Shaping a minibinder against translation initiation factor IF-2

The starting design is a helical minibinder of 83 residues that rests mainly its third helix, supported by its fifth, against translation initiation factor IF-2 from Nocardioidaceae. All structures and outcomes here are computed, and none has been measured.

The target, possibly a single domain of the protein: MLRDQLSVGSDAELAGHRARSHLHDGRVIAWTGPYDVPVAVDGEVERTVPAALARRFGADGFWERWTRAECVAKLTGRGVVDLVDLMAAEVPGTDVRLSTLRLPGGIVVSVGRLGDAPNS

The starting binder: SEEEELYEKVKSLPSEEAVKFISSEIKRLIANPTDHNRFMYLHLPDVIVDFAKKDKEFVKLMLKSDELTREVFERNVKPALDN

In silico complex, binder last:
Amino acid sequence: MLRDQLSVGSDAELAGHRARSHLHDGRVIAWTGPYDVPVAVDGEVERTVPAALARRFGADGFWERWTRAECVAKLTGRGVVDLVDLMAAEVPGTDVRLSTLRLPGGIVVSVGRLGDAPNS
Amino acid sequence: SEEEELYEKVKSLPSEEAVKFISSEIKRLIANPTDHNRFMYLHLPDVIVDFAKKDKEFVKLMLKSDELTREVFERNVKPALDN
Repeated sequence: MLRDQLSVGSDAELAGHRARSHLHDGRVIAWTGPYDVPVAVDGEVERTVPAALARRFGADGFWERWTRAECVAKLTGRGVVDLVDLMAAEVPGTDVRLSTLRLPGGIVVSVGRLGDAPNS
Repeated sequence: SEEEELYEKVKSLPSEEAVKFISSEIKRLIANPTDHNRFMYLHLPDVIVDFAKKDKEFVKLMLKSDELTREVFERNVKPALDN
């Protein structure tokens, strides 16, 4: 299961993993699965969407869409200016396979895999 | 909140100083793209939009700024002004 290929822990415990994401509370989420293709991970603790962002991007599914956009940006080398475009539009036409799941403690995490082959 | 503090800081400055502060914030957030700073960057265009709607000198100064600041304005702010 995809959940079994993610670990949550301290920065020190997970520093050896390339694909990581820092939560605002200091915890880290890391990909512990295979690196047969480029992988990115991004997580957030779900919380009230700030009003300005809810007006611009919609509140429904906001943290899912944000973490998915971050994975695309990380895998395609896009910077913060491009993140606004990725949030404003559906996932772009790239070879990024996205999976999103919830972990205990209100965590939303997305995993992106670039060019994932059927037999990988 | 950090976005409220950002708004109040920009509000407290004359337009020229406000634009310089915004330009330095853009550079700071891009230079150290932590998860927090990437998320904080998402708020920056909203703050800029509020001032651009009320202050033509601010808009003029944004358009005269360095290339990165102009890119942020054109790509992330100007579309929001049309809504």

Residues belong to the binder unless labelled as the target's. On helix 3, Phe39 and Leu42 lie against a hydrophobic patch around target Leu53 and Trp66, while Asp35, Arg38 and Asp46 form salt bridges. Tyr41, along with Arg75 and Asn76 from helix 5, meets the stretch around target Val81. Each candidate makes one or more swaps in the current lead, initially this design, and is compared with it.

Q: Arg75 touches target Val81 and forms salt bridges with target Asp82 and Asp85. What does Arg75Tyr do?

A: Computed binding goes down, and the binder cannot be placed reliably. Tyrosine has no positive charge, so it probably makes a poor partner for the acidic pair.

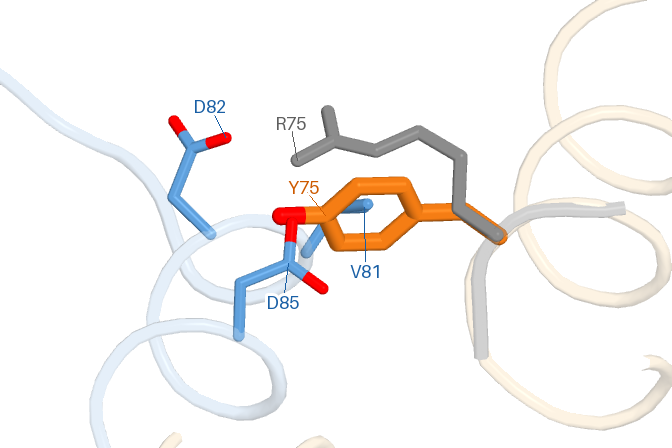
Arg75Tyr overlaid on the earlier pose, with the old side chain gray, the new one orange, and target Val81, Asp82 and Asp85 blue. The close-ups each come from a single predicted structure, whose polar contacts are dashed; the text counts only contacts that most of the models share.

Q: Asn76 hydrogen-bonds to the backbone of target Val81 and rests against target Val84. How does Asn76Val fare?

A: It scores far below the current lead, with no dependable pose. Valine's side chain cannot hydrogen-bond, which suggests that the link to the backbone matters.

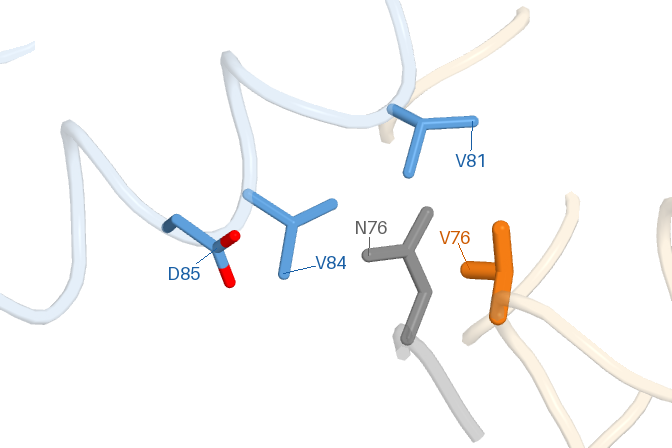
Asn76Val beside target Val81, Val84 and Asp85.

Q: Asp35 bonds to the target's His22 backbone and Lys74, Phe39 sits on the hydrophobic patch, and Asp46 pairs with target Arg56. What about Asp35Ser + Phe39Met + Asp46Tyr?

A: Predicted binding is about the same, and the current lead stays. Ser35 makes little contact, Met39 retains target Phe62, Trp63 and Trp66, and Tyr46 touches target Ala52 and hydrogen-bonds to target Arg56. Gains and losses may cancel.

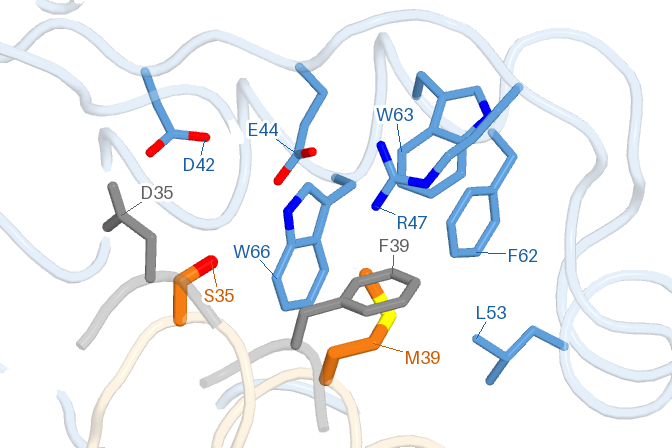
Phe39Met and Asp35Ser with target Asp42, Glu44, Phe62, Trp63 and Trp66.

Q: Val49, on helix 3, has no lasting contact with the target. What follows from Val49Leu?

A: Computed binding goes up sharply, and this candidate becomes the current lead. Leu49 has no lasting contact either, though Asp46 gains a salt bridge to target Arg55 and Leu42 loses target Val84. The contacts do not readily explain so large a gain. Leucine favors helices more than valine does, so it may steady helix 3.

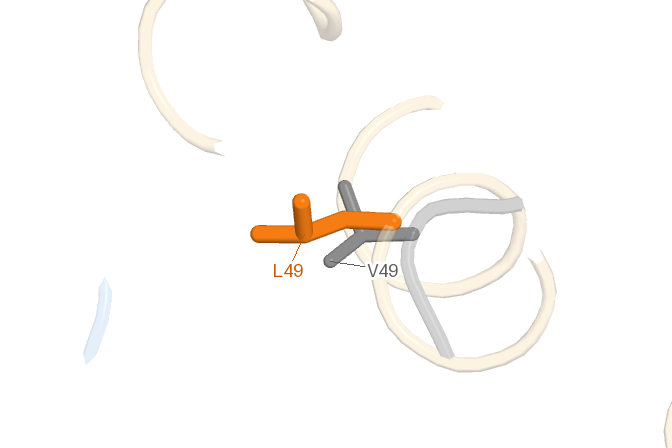
Val49Leu, with no target residue near enough to draw.

Q: Arg38 pairs with target Glu70, Tyr41 covers target Val80, Val81 and Val84, and Leu42 meets target Leu53, Phe57 and Trp66. How does Arg38Met + Tyr41Phe + Leu42Met compare?

A: It is far less likely to bind, by the model, and its placement is uncertain. Losing the salt bridge is a plausible cause, but the swaps cannot be judged separately.

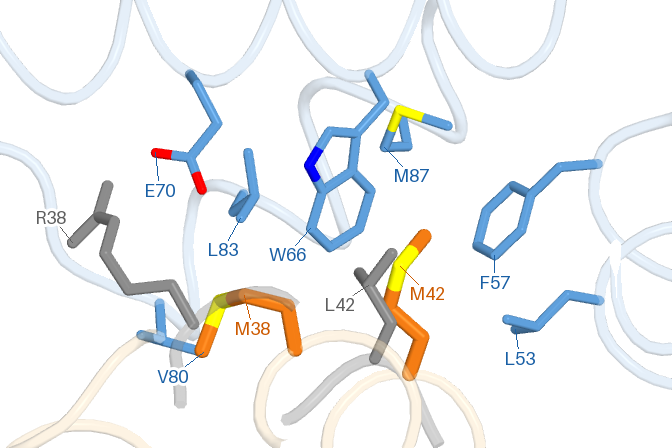
Leu42Met and Arg38Met with target Leu53, Phe57, Trp66 and Glu70.

Q: Arg38 also leans on target Val80 and Leu83, His43 touches target Pro50 and Leu53, and Pro45 grazes target Arg56 and Val84. What does Arg38Val + His43Trp + Pro45Ala do?

A: The set is predicted to destabilize the complex severely, and no trustworthy pose emerges. Valine lacks arginine's reach and charge, and tryptophan may crowd its site, but either explanation is tentative.

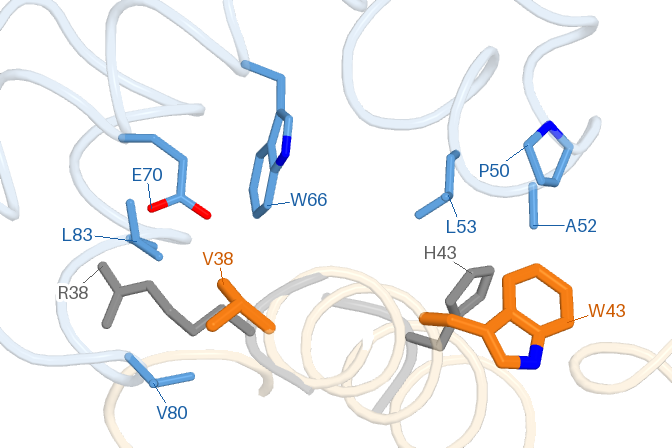
Arg38Val and His43Trp with target Pro50, Leu53, Glu70 and Leu83.

Q: Tyr41 covers the target's valines, Pro45 sits just within reach of target Val84, and Arg75 pairs with target Asp82 and Asp85. What comes of Tyr41Leu + Pro45Val + Arg75Lys?

A: This combination is expected to hurt. Leu41 reaches only target Val80, Val45 remains peripheral, and Lys75 keeps target Val81 but forms neither salt bridge. Despite new contacts elsewhere, reduced coverage or the loss of arginine's forked tip may be costly.

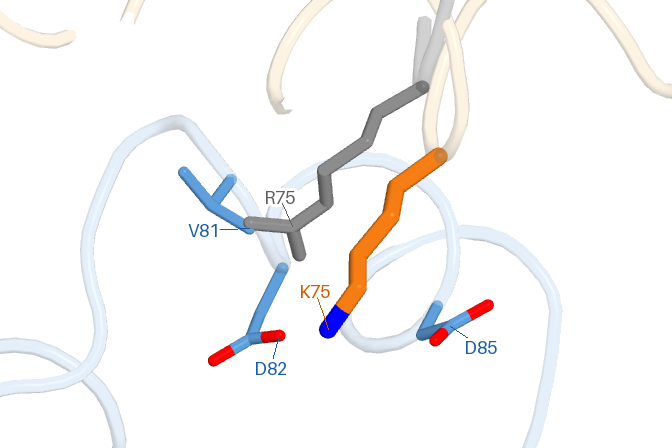
Arg75Lys beside target Val81, Asp82 and Asp85.

Q: Asp50, on helix 3, only brushes target Arg55. What is the effect of Asp50Glu?

A: The candidate scores below the current lead. Glu50 finds no stable partner, Asp46 switches from target Arg55 to target Arg56, and Tyr41 loses target Val84. The longer acid seems to disturb its neighbors without adding anything here.

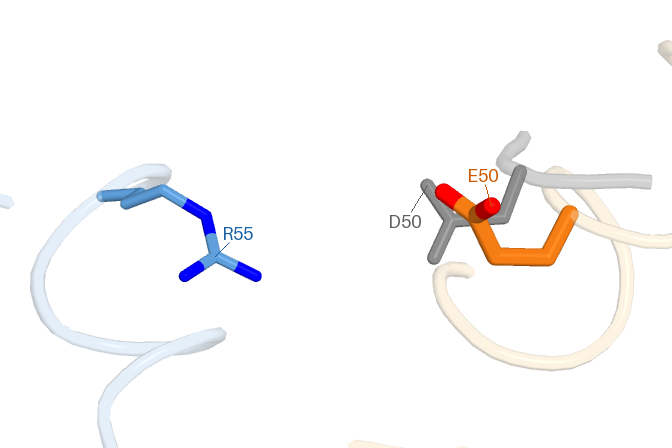
Asp50Glu near target Arg55.

Q: Tyr41 lies on the target's valines, Asp46 pairs with target Arg55, and Asp50 skims that same arginine. How does Tyr41Phe + Asp46Ser + Asp50Glu fare?

A: It is predicted to stabilize the complex greatly and becomes the current lead, carrying Val49Leu with it. Phe41 keeps target Val80 and Val81, Ser46 hydrogen-bonds to target Arg56, and Glu50 forms a salt bridge with target Arg55. Ser46 and Glu50 both touch target Ala52, and Leu42 adds target Val84 and Met87. Asp50Glu was unfavorable alone, so context matters: removing the acid at 46 may free target Arg55 for Glu50.

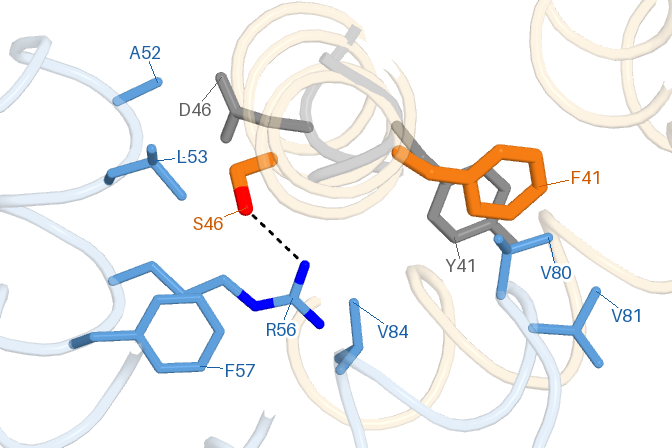
Tyr41Phe and Asp46Ser with target Ala52, Arg56, Val80 and Val81.

Q: Asp35 hydrogen-bonds to the backbone of target His22 and pairs with target Lys74, close to the like charge of target Asp42. What does Asp35Leu do?

A: Computed binding goes down. Leu35 merely rests on target His22, and Arg38 loses its close fit against target Glu70. A greasy side chain probably suits this polar corner poorly, even though it removes a repulsion.

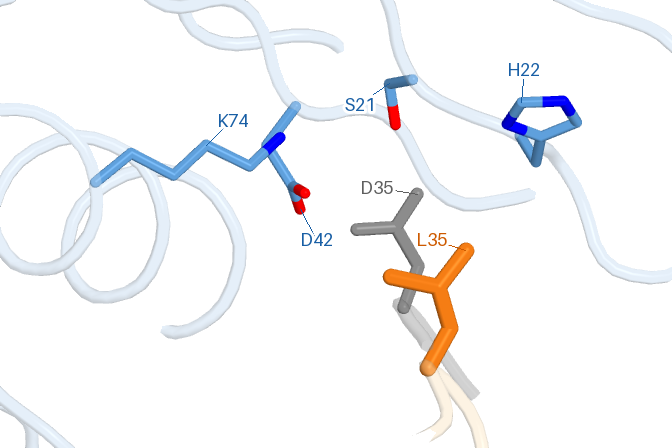
Asp35Leu among target Ser21, His22, Asp42 and Lys74.

Q: Arg38 pairs with target Glu70, Phe39 covers the hydrophobic patch, and Asn76 bonds to the backbone of target Val81. What about Arg38Asn + Phe39Met + Asn76Ile?

A: By the model, binding is much less likely, and the binder shifts position. Asn38 hydrogen-bonds to target Glu70 without a salt bridge, Met39 leaves the patch for target His24, and Ile76 keeps only target Val84. Met39 stayed on the patch in an earlier candidate, so suspicion leans toward the other swaps.

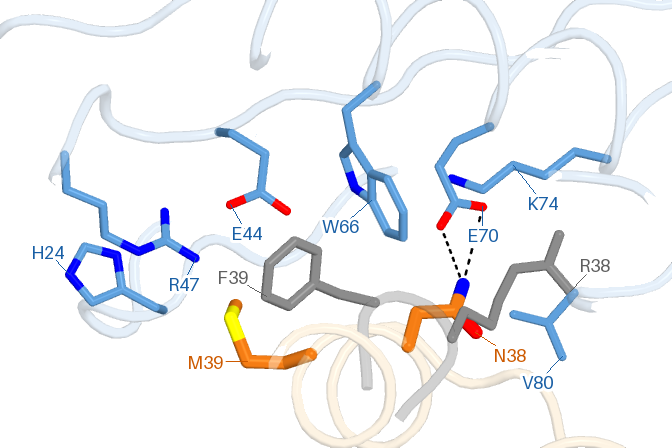
Phe39Met and Arg38Asn with target His24, Trp66 and Glu70.

Q: His43 touches target Pro50 and Leu53, Glu50 pairs with target Arg55, and Asn76 holds the backbone of target Val81. How does His43Leu + Glu50Trp + Asn76Met compare?

A: It scores below the current lead. Leu43 keeps only target Leu53, and Trp50 hardly reaches target Arg55. Met76 spreads over the target's valines but loses the bond to target Val81. The added nonpolar contact apparently fails to repay the lost polar links.

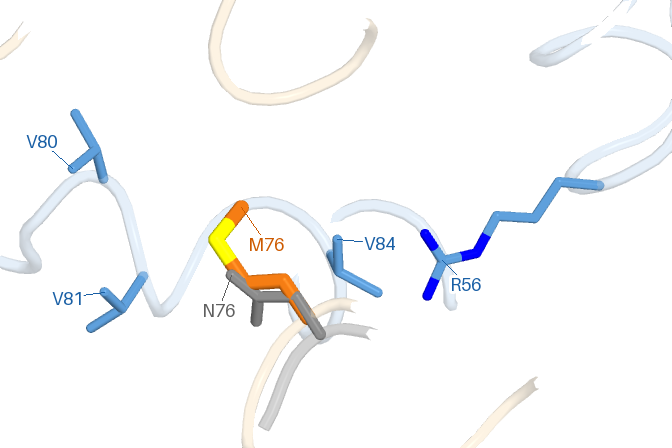
Asn76Met with target Arg56, Val80, Val81 and Val84.

Q: Asp35 and Arg38 pair with target Lys74 and Glu70 respectively, while Val77 on helix 5 grazes target Arg56. What follows from Asp35Glu + Arg38Pro + Val77Leu?

A: Computed binding falls steeply, leaving no reliable pose. Proline is the likeliest cause, since it removes a charge and can distort helix 3, though it is not tested alone.

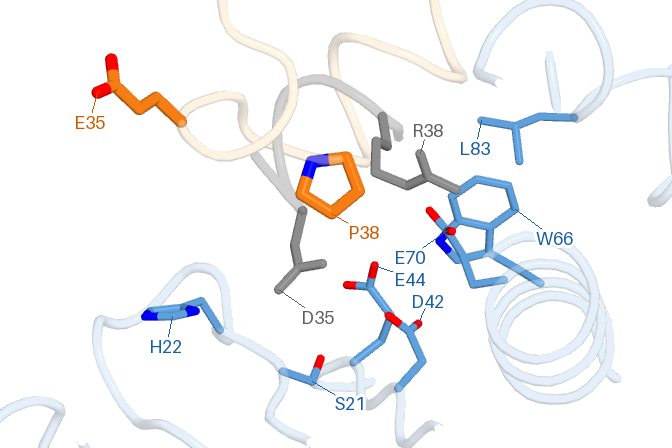
Arg38Pro and Asp35Glu overlaid on the earlier pose, near target His22, Asp42 and Glu70.

Q: Asp35 bonds to target His22 and Lys74, Ser46 to target Arg56, and Glu50 to target Arg55. What does Asp35Leu + Ser46Phe + Glu50Asn do?

A: These swaps are expected to hurt badly. Leu35 makes only glancing contact, Phe46 lies against target Arg56 and Phe57 without the hydrogen bond, and Asn50 has no steady partner. The drop exceeds that of Asp35Leu alone, suggesting that the bonds to the target's arginines contribute.

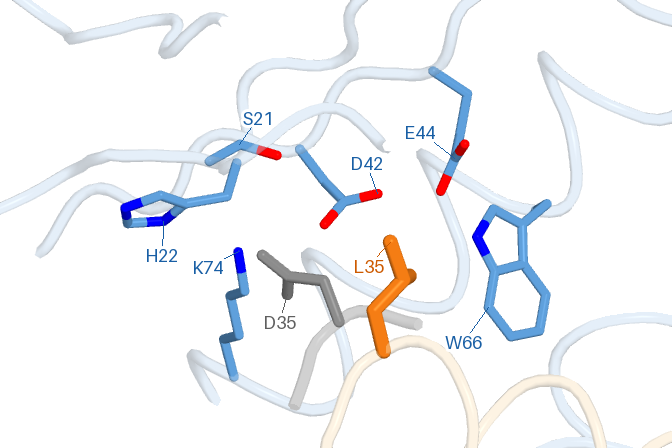
Asp35Leu with target His22, Glu44, Trp66 and Lys74.

Q: His43 rests on target Pro50 and Leu53. How does His43Phe fare?

A: Predicted binding barely moves, so the current lead stays. Phe43 touches the same residues, suggesting that either flat ring serves here.

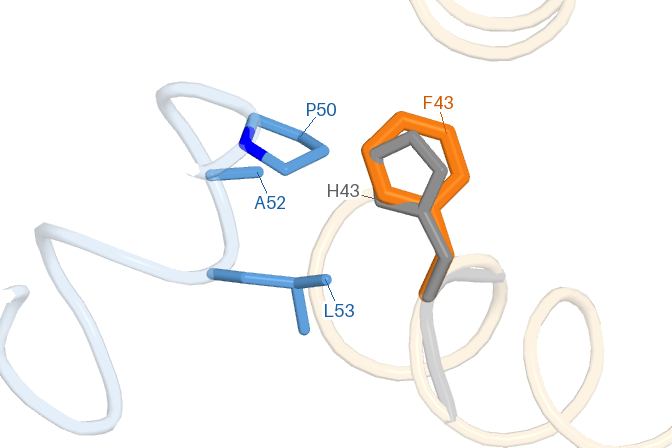
His43Phe beside target Pro50, Ala52 and Leu53.

Q: Glu3, on helix 1, meets target Arg47 and Pro50. Leu42 nestles among target Leu53, Phe57, Phe62, Trp66, Val84 and Met87, and Val72 on helix 5 brushes target Val81. What comes of Glu3Asp + Leu42His + Val72Leu?

A: The complex is predicted to be strongly destabilized. Asp3 keeps target Pro50, Leu72 has no lasting contact, and His42 leaves most of the pocket, touching target Trp66, Val80 and Leu83. A polar ring probably fits this hydrophobic site badly.

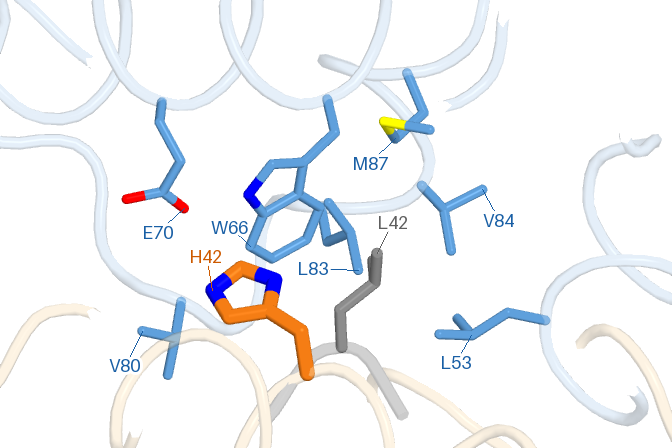
Leu42His with target Leu53, Trp66, Val80, Leu83 and Met87.

Q: Glu3 forms a salt bridge with target Arg47 and touches target Pro50. What does Glu3Asp do alone?

A: It scores about level with the current lead and is not kept. Asp3 trades the salt bridge for a hydrogen bond to the backbone of target Ala51, and Asp35 loses its bridge to target Lys74. Neither bridge seems essential, and the previous candidate's drop more likely stems from its other swaps, especially Leu42His.

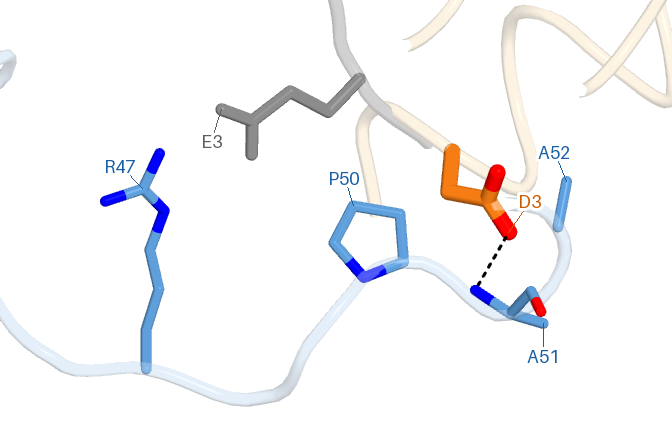
Glu3Asp near target Arg47, Pro50, Ala51 and Ala52.

Q: Phe39 contacts target Pro50, Leu53, Phe62, Trp63 and Trp66, Glu50 pairs with target Arg55, and Val77 skims target Arg56. What about Phe39Lys + Glu50Ile + Val77Leu?

A: This candidate is far less likely to bind, by the model, and has no credible pose. Placing a charge on the hydrophobic patch is probably costly, and losing the Glu50 salt bridge may add to that.

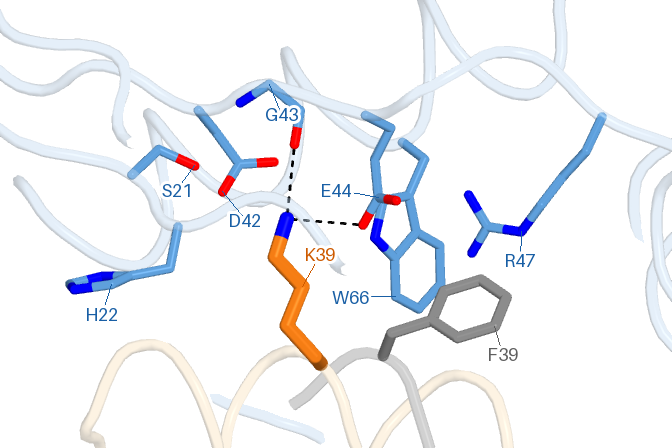
Phe39Lys with target His22, Asp42, Glu44 and Trp66.

The best design overall is Tyr41Phe + Asp46Ser + Val49Leu + Asp50Glu, with a confidently modelled interface and predicted binding far above the start.

Its sequence: SEEEELYEKVKSLPSEEAVKFISSEIKRLIANPTDHNRFMFLHLPSVILEFAKKDKEFVKLMLKSDELTREVFERNVKPALDN

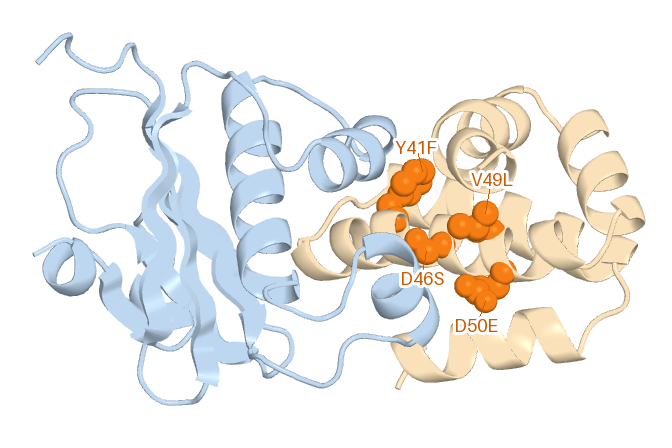
The final complex, with the target pale blue, the binder pale orange, and side chains that differ from the start as orange spheres.

For this target, the predictions favor a hydrophobic center on helix 3: Phe39 and Leu42 against the patch around target Leu53 and Trp66, an aromatic ring at 41 over target Val80 and Val81, and histidine or phenylalanine at 43. They also favor leucine over valine at 49, the only single swap to raise computed binding, perhaps by supporting the helix.

Around that center, they favor matched polar partners: Arg38 for target Glu70, Arg75 for target Asp82 and Asp85, Asn76 for the backbone of target Val81, and a small polar residue at 35. Ser46 and Glu50, facing target Arg56 and Arg55, are best taken together with Phe41. The evidence for positions 38, 39, 41, 42 and 46 comes only from combined swaps and is less certain.

The predictions argue against charged or polar residues at 39 and 42, nonpolar replacements at 35, 38 and 76, giving up arginine at 75, and lengthening the acid at 50 on its own.